User: The target is an NlpC/P60 domain-containing protein from Streptomyces: MAHGRLGVPVIPLTDRRPAVIQQLHPGDLVFFRTRELPGKRIGHIGVYLGLDTADHPRFISSRKNAGGPTMGDKGGTSRLDGDGYYAQGLRGARRL

The starting nanobody, numbered sequentially rather than by an antibody scheme: QVQLVESGGGLVQPGGSLRLSCAASGSTIRFDLMGWYRQAPGEQRESVASMLEGGATVYADSVKGRFTISRDNAKNTVALQMNSLKPEDTAVYYCHAVSYRDDEFSSYWGQGTQVTVSS

Reply: Every structure and effect discussed here is a prediction, with no binding measurements behind it.

User: The first round changes the binder's Tyr100, in CDR3, which lies against target Ile42 and hydrogen-bonds to its backbone. What does Tyr100Arg do?

Reply: Computed binding stays about level, so the starting design remains the template. Arginine gives up Ile42 and bonds to the backbone of target Gly43 instead. One polar link may simply stand in for another.

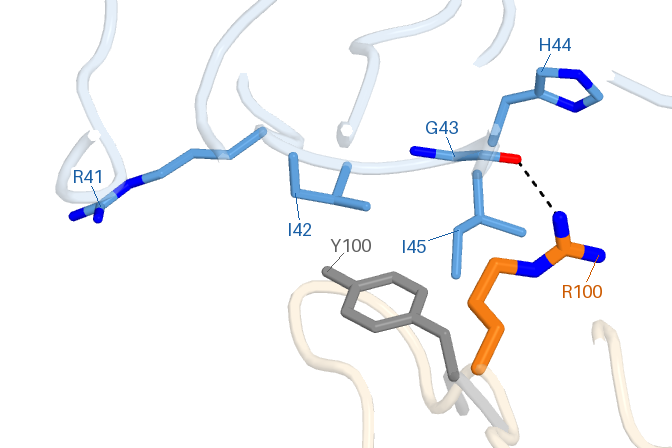
Tyr100Arg near target Ile42 and Gly43, with the old side chain gray, the new one orange and target residues blue. Throughout, dashed lines are the polar contacts of just the one model drawn; the description keeps to bonds found in a majority of the models.

User: Ser107, also in CDR3, touches target Leu6 and shares a backbone hydrogen bond with Gly4. What about Ser107Phe?

Reply: This is a better predicted binder and becomes the template. The bond to Gly4 goes, but the ring reaches target Leu6, Arg94 and Leu96, and binder Trp109 now meets target Arg5. Covering the two leucines with a nonpolar group probably outweighs the lost bond.

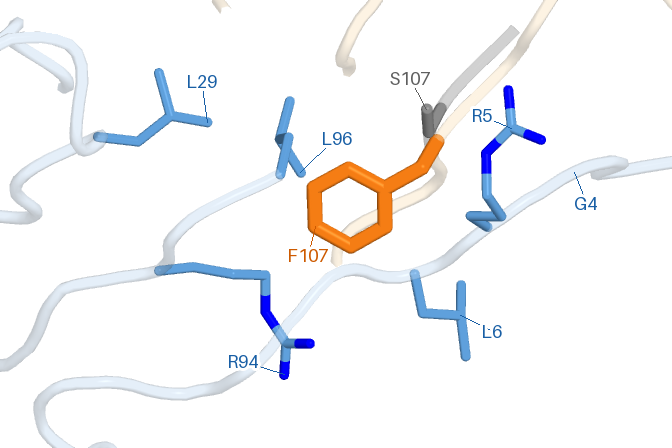
Ser107Phe with target Leu6, Arg94 and Leu96.

User: Back at Tyr100, with its contact and hydrogen bond to target Ile42, how does Tyr100Met fare?

Reply: It is predicted to be harmless, though no gain, and is not kept. The binder shifts its pose, and methionine settles against target Gly43 and His44. That rearrangement may make up for the missing hydrogen bond.

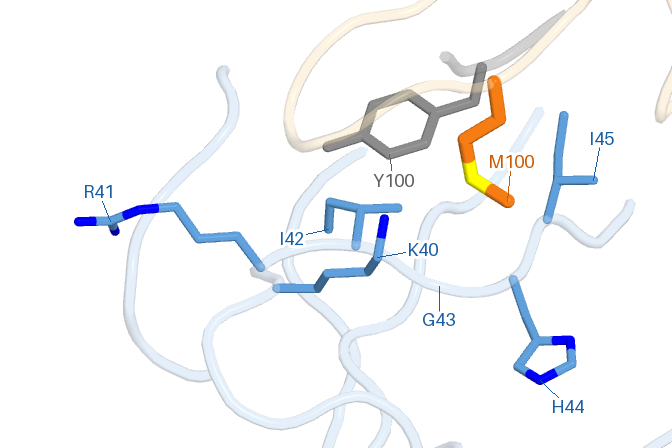
Tyr100Met with target Ile42, Gly43 and His44.

User: In CDR2, Glu53 rests against target Lys64. What happens when Glu53Arg reverses its charge?

Reply: Computed binding hardly moves, and the template stands. Residue 53 leaves Lys64 and forms a backbone hydrogen bond with target Ser62. The opposite charges of glutamate and lysine apparently contribute little here.

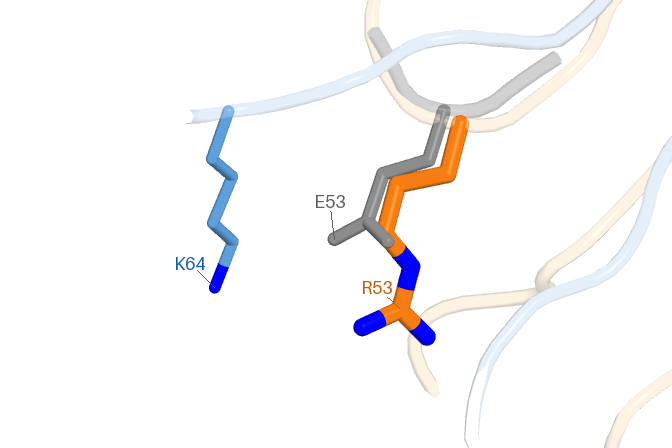
Glu53Arg beside target Lys64.

User: Further along CDR2, Val58 contacts target Val47 and Leu49. And Val58Tyr?

Reply: Computed binding goes up, so Tyr58 joins the template. It keeps Val47 and trades Leu49 for target Pro26 and Gly27. A broad, flat ring seems suited to this surface, since proline stacks well against aromatics and glycine lets them approach the backbone.

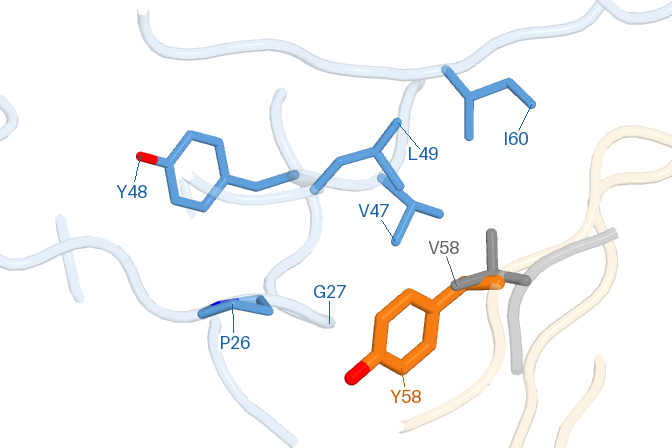
Val58Tyr with target Pro26, Gly27, Val47 and Leu49.

User: Leu52, in the same loop, sits against target Ile45 and Ser61. What does Leu52Ala give?

Reply: It is expected to be a much weaker binder and is dropped. No reliable pose emerges, so there are no new contacts to describe. Presumably a methyl group cannot fill the space that leucine occupies.

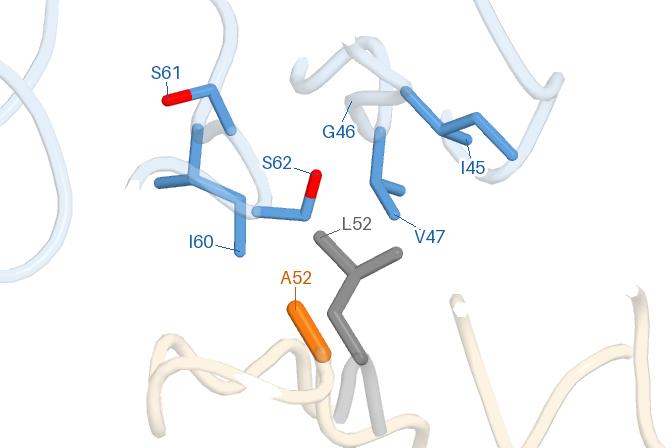
Leu52Ala with target Ile45, Ile60 and Ser61.

User: This round pairs Tyr100Phe with Phe105Arg in CDR3. Tyr100 still bonds to the backbone of target Ile42, while Phe105 touches Phe31 and Ile42. What is the result?

Reply: Computed binding goes down sharply, and the pair is discarded. The binder cannot be placed with confidence. Putting a charge against hydrophobic target residues is a plausible cause, but the loss of Tyr100's hydroxyl cannot be separated from it.

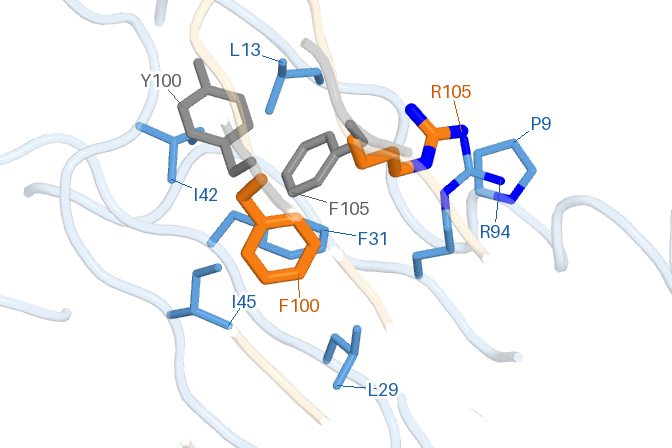
Tyr100Phe and Phe105Arg, laid onto the earlier design's pose, near target Phe31 and Ile42.

User: Tyr58 covers target Pro26, Gly27 and Val47. How does Tyr58Leu compare?

Reply: It underperforms badly in silico, so tyrosine stays. Leucine retains only Val47, and binder Asp103 loses a backbone hydrogen bond with target Arg41. Hydrophobicity alone seems insufficient at position 58, where the ring's reach and shape probably matter.

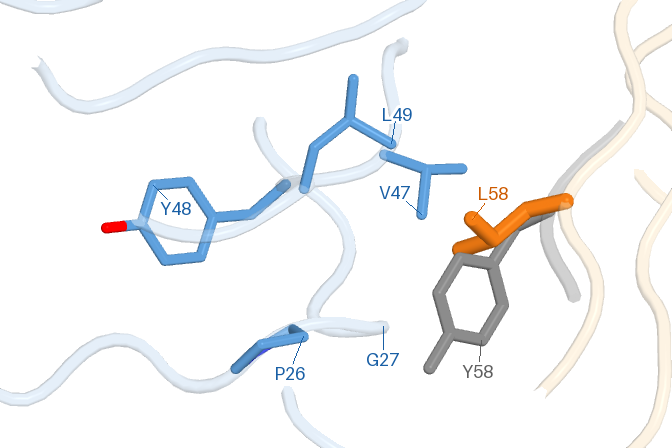
Tyr58Leu with target Pro26, Gly27 and Val47.

User: Next come Ala56Ser and Phe107Pro. Ala56, in CDR2, touches target Ile60, Ser61 and Ser62, with a backbone bond to the last. Phe107 meets target Leu6, Arg94 and Leu96. How do they do?

Reply: Together they are predicted to be helpful, and both enter the template. Ser56 keeps just Ile60 and Pro107 just Leu6. Binder Leu52 gains target Ile60, and Tyr100 gains target Phe31 while losing its bond to Ile42. These contacts do not explain the improvement. Proline might stiffen CDR3, but neither change can be credited alone.

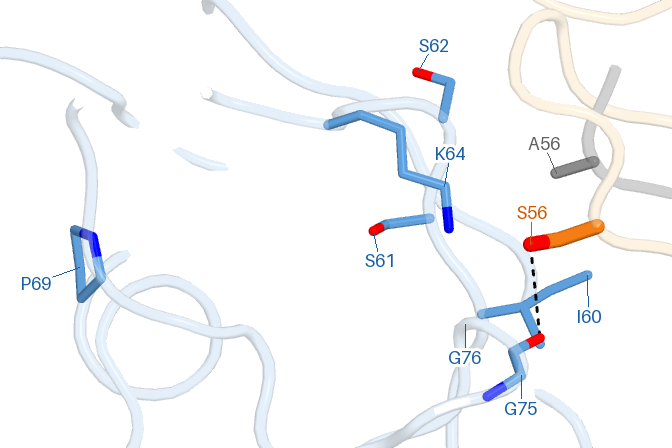
Ala56Ser with target Ile60, Ser61 and Ser62.

User: Gly54 in CDR2 only grazes target Ser62, and Val98 in CDR3 just brushes target Leu29, Ile45 and Leu96. What do Gly54Arg and Val98Ile do?

Reply: The variant is a far poorer predicted binder and is set aside. Arg54 contacts target Ser62 and Lys64, with a backbone bond to Ser62, and Ile98 leans on Ile45, so added contacts are no guarantee. Arginine may be repelled by Lys64, or the loop may need glycine's flexibility. The bulkier Ile98 could also be responsible.

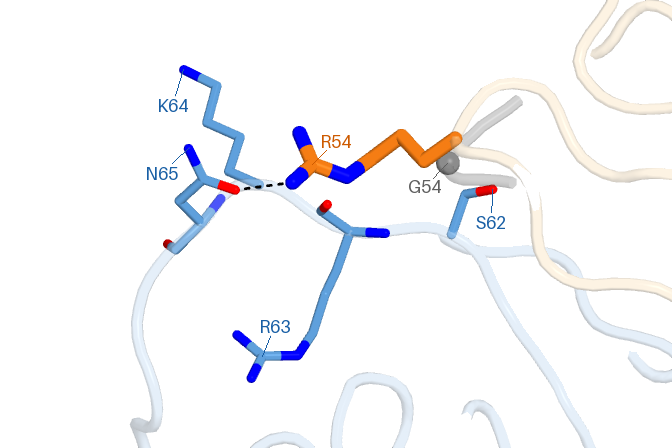
Gly54Arg with target Ser62, Arg63 and Lys64.

User: Now Glu53Arg returns alongside His96Met. Glu53 at this point only skims target Ser62, and the binder's His96, in CDR3, touches the target's Leu96. What follows?

Reply: The pair outperforms the template in silico and replaces it. Arg53 remains marginal at Ser62, and Met96 keeps the leucine contact. A flexible, nonpolar side chain plausibly suits leucine better than histidine does. Glu53Arg was neutral alone, which points toward methionine, although that was on an earlier template.

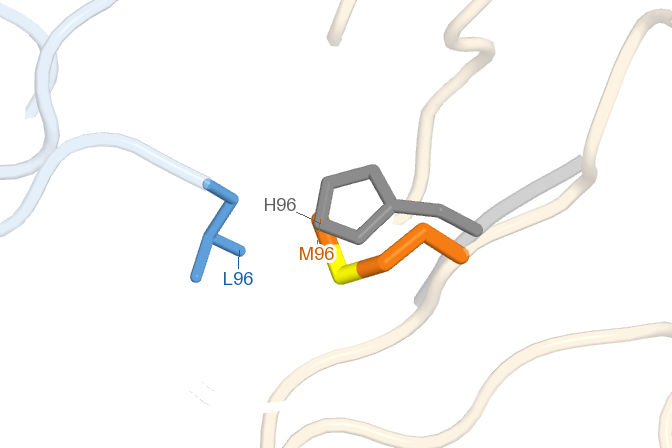
His96Met against target Leu96.

User: Tyr58 now spans target Pro26, Gly27, Val47 and Leu49 and bonds to the Pro26 backbone, while Pro107 touches target Leu6. What about Tyr58Arg with Pro107Val?

Reply: Computed binding goes down, and neither change is kept. Arg58 reaches the same four residues but lacks the hydrogen bond, and Val107 adds target Leu96. A charge on this largely nonpolar patch may be costly, as may giving up proline's rigidity.

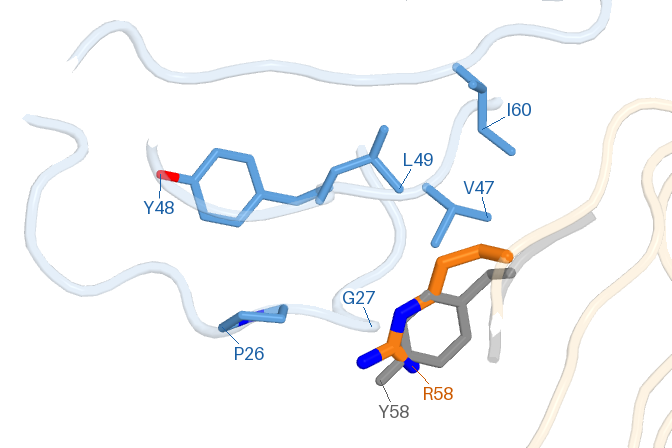
Tyr58Arg with target Pro26, Gly27, Val47 and Leu49.

User: From the same template come Tyr58Met and Phe105Gly. Tyr58 has those same contacts, and Phe105 currently lies among target Leu29, Phe31, Arg94 and Leu96. What is predicted?

Reply: This combination is predicted to be very harmful, leaving the template as it is. The modelling finds no dependable pose. Two aromatic rings vanish at once, probably leaving both patches poorly covered, and their shares of the loss are unknown.

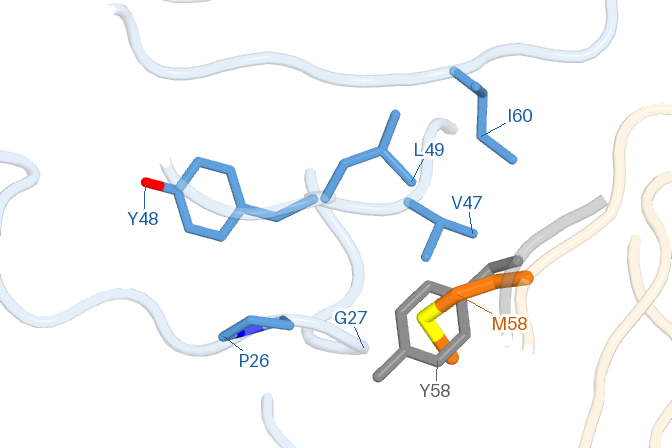
Tyr58Met with target Pro26, Gly27, Val47 and Leu49.

User: Phe105 still sits among those four target residues, and its neighbor Ser106 has no lasting contact. How do Phe105Tyr and Ser106Leu fare?

Reply: The result is expected to be a stronger binder, and both changes carry forward. Tyr105 keeps target Phe31, lies along Ile42, Gly43, His44 and Ile45, and hydrogen-bonds to the backbones of Gly43 and His44. Binder Tyr100 also regains its bond to target Ile42. Tyrosine's mix of ring and hydroxyl is a likely reason, but Leu106, despite making no steady contact, could influence the loop's shape.

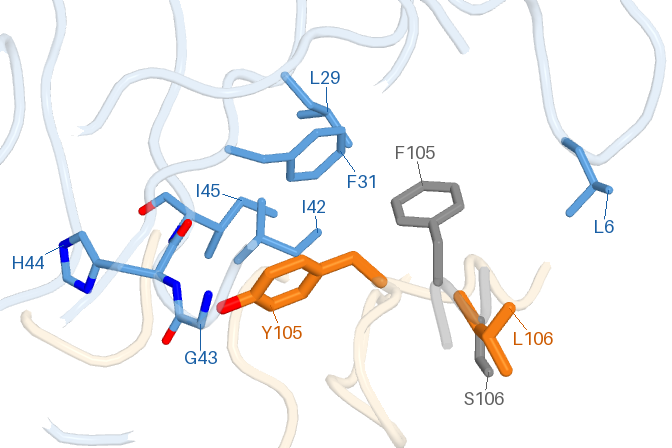
Phe105Tyr and Ser106Leu with target Phe31 and the stretch from Ile42 to Ile45.

User: Asp32, in CDR1, makes only glancing contact with target Ile45. Tyr100 touches target Leu37, Ile42 and Gly43 and bonds to the Ile42 backbone. What comes of Asp32Thr plus Tyr100Trp?

Reply: They make a poorer predicted binder and are not adopted. Thr32 meets Ile45 more fully, but Trp100 keeps only its contact with Ile42, without the bond. Binder Asp103 also loses its hydrogen bonds to the backbones of target Arg41 and Ile42. The larger ring may disturb this network, though the two changes are not separated.

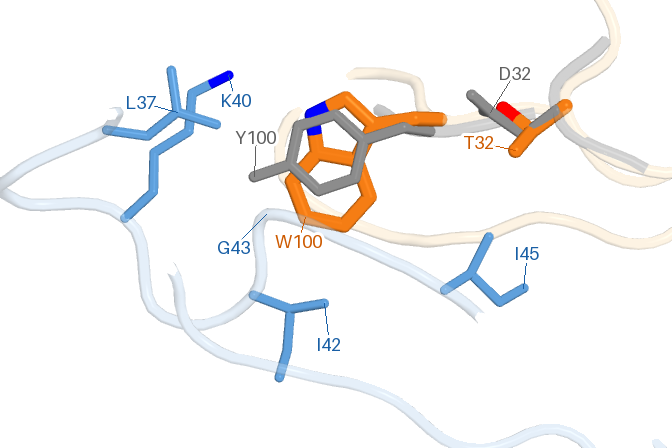
Asp32Thr and Tyr100Trp with target Leu37, Ile42, Gly43 and Ile45.

User: Asp103, in CDR3, has those two backbone bonds, touches target Lys40 and forms a salt bridge with Arg41. Tyr105 lies along target Phe31 and Ile42 to Ile45, bonding to Gly43 and His44. What about Asp103Met with Tyr105Phe?

Reply: This variant underperforms in silico, and the template holds. Met103 touches only target Leu37. Phe105 keeps all the tyrosine's neighbors but neither hydrogen bond. Since the ring's packing survives, the missing polar links probably account for the loss, with neither position singled out.

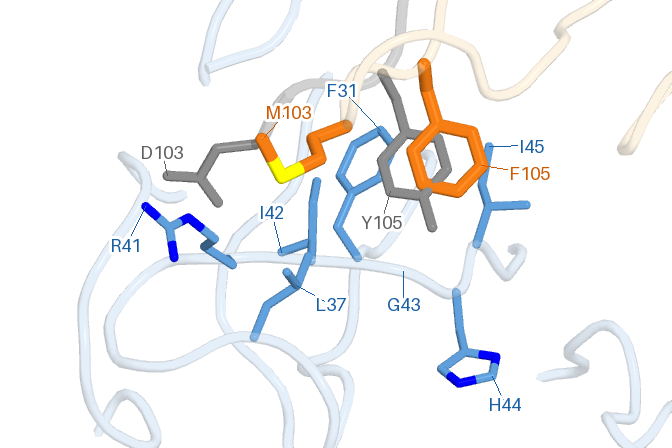
Asp103Met and Tyr105Phe with target Phe31, Leu37, Arg41, Gly43 and His44.

User: Leu52 nestles against target Ile60, Ser61 and Ser62, and Tyr100 retains its contacts with target Leu37, Ile42 and Gly43 and its backbone bond. What do Leu52Tyr and Tyr100Phe give?

Reply: Computed binding goes down steeply, so both are rejected. No trustworthy pose is found. Tyrosine may be too large for position 52, just as alanine seems too small. However, Tyr100Phe appears in two pairs that lose their pose and never alone, so it may contribute too.

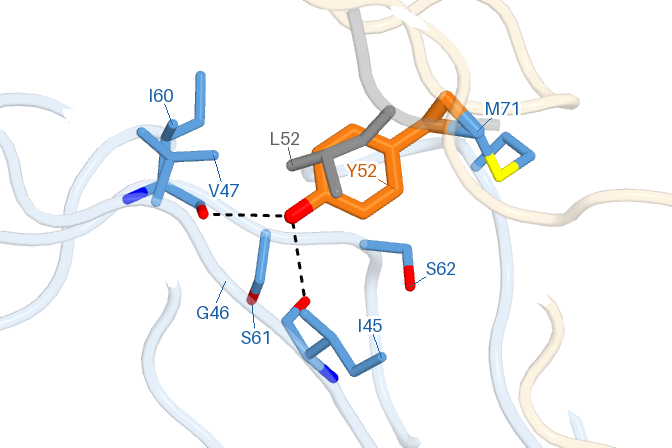
Leu52Tyr with target Ile60, Ser61 and Ser62.

User: Which design comes out best overall?

Reply: It is the template that gained Tyr105 and Leu106: QVQLVESGGGLVQPGGSLRLSCAASGSTIRFDLMGWYRQAPGEQRESVASMLRGGSTYYADSVKGRFTISRDNAKNTVALQMNSLKPEDTAVYYCMAVSYRDDEYLPYWGQGTQVTVSS

It carries Glu53Arg, Ala56Ser, Val58Tyr, His96Met, Phe105Tyr, Ser106Leu and Ser107Pro. It is a far better predicted binder than the start, and its interface is modelled with confidence.

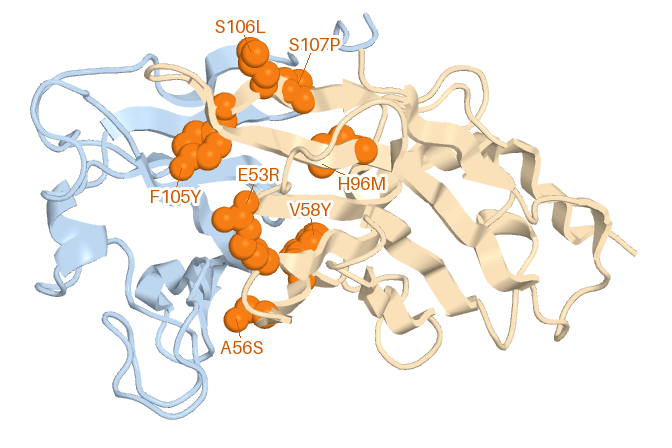
The whole final complex, with the target pale blue, the binder pale orange and side chains that differ from the start as orange spheres.

User: What does this target want from a binder?

Reply: In CDR2, the predictions favor tyrosine at 58, spread over target Pro26, Gly27, Val47 and Leu49, and a medium-sized hydrophobic side chain, leucine, at 52 against target Ile60 to Ser62.

In CDR3, they favor residues that pair with the exposed backbone from target Arg41 to His44. Tyr105 and Tyr100 supply both packing and hydrogen bonds, although position 100 tolerated arginine and methionine in early templates. Acidic residues suit the adjoining basic patch, with binder Asp102 bridging to target Lys40 and Asp103 to Arg41. Around target Leu6 and Leu96, nonpolar residues are preferred, such as the binder's Met96 and Pro107, supported by framework Tyr37 and Trp109.

The clearest things to avoid are alanine at 52 and leucine at 58, each predicted to be very harmful alone. Paired changes also caution against arginine or methionine at 58, arginine or glycine at 105, tyrosine at 52, phenylalanine or tryptophan at 100, and added bulk at 54 and 98. Overall, the predictions favor well-fitted nonpolar contacts that leave CDR3's hydrogen bonds and salt bridges in place.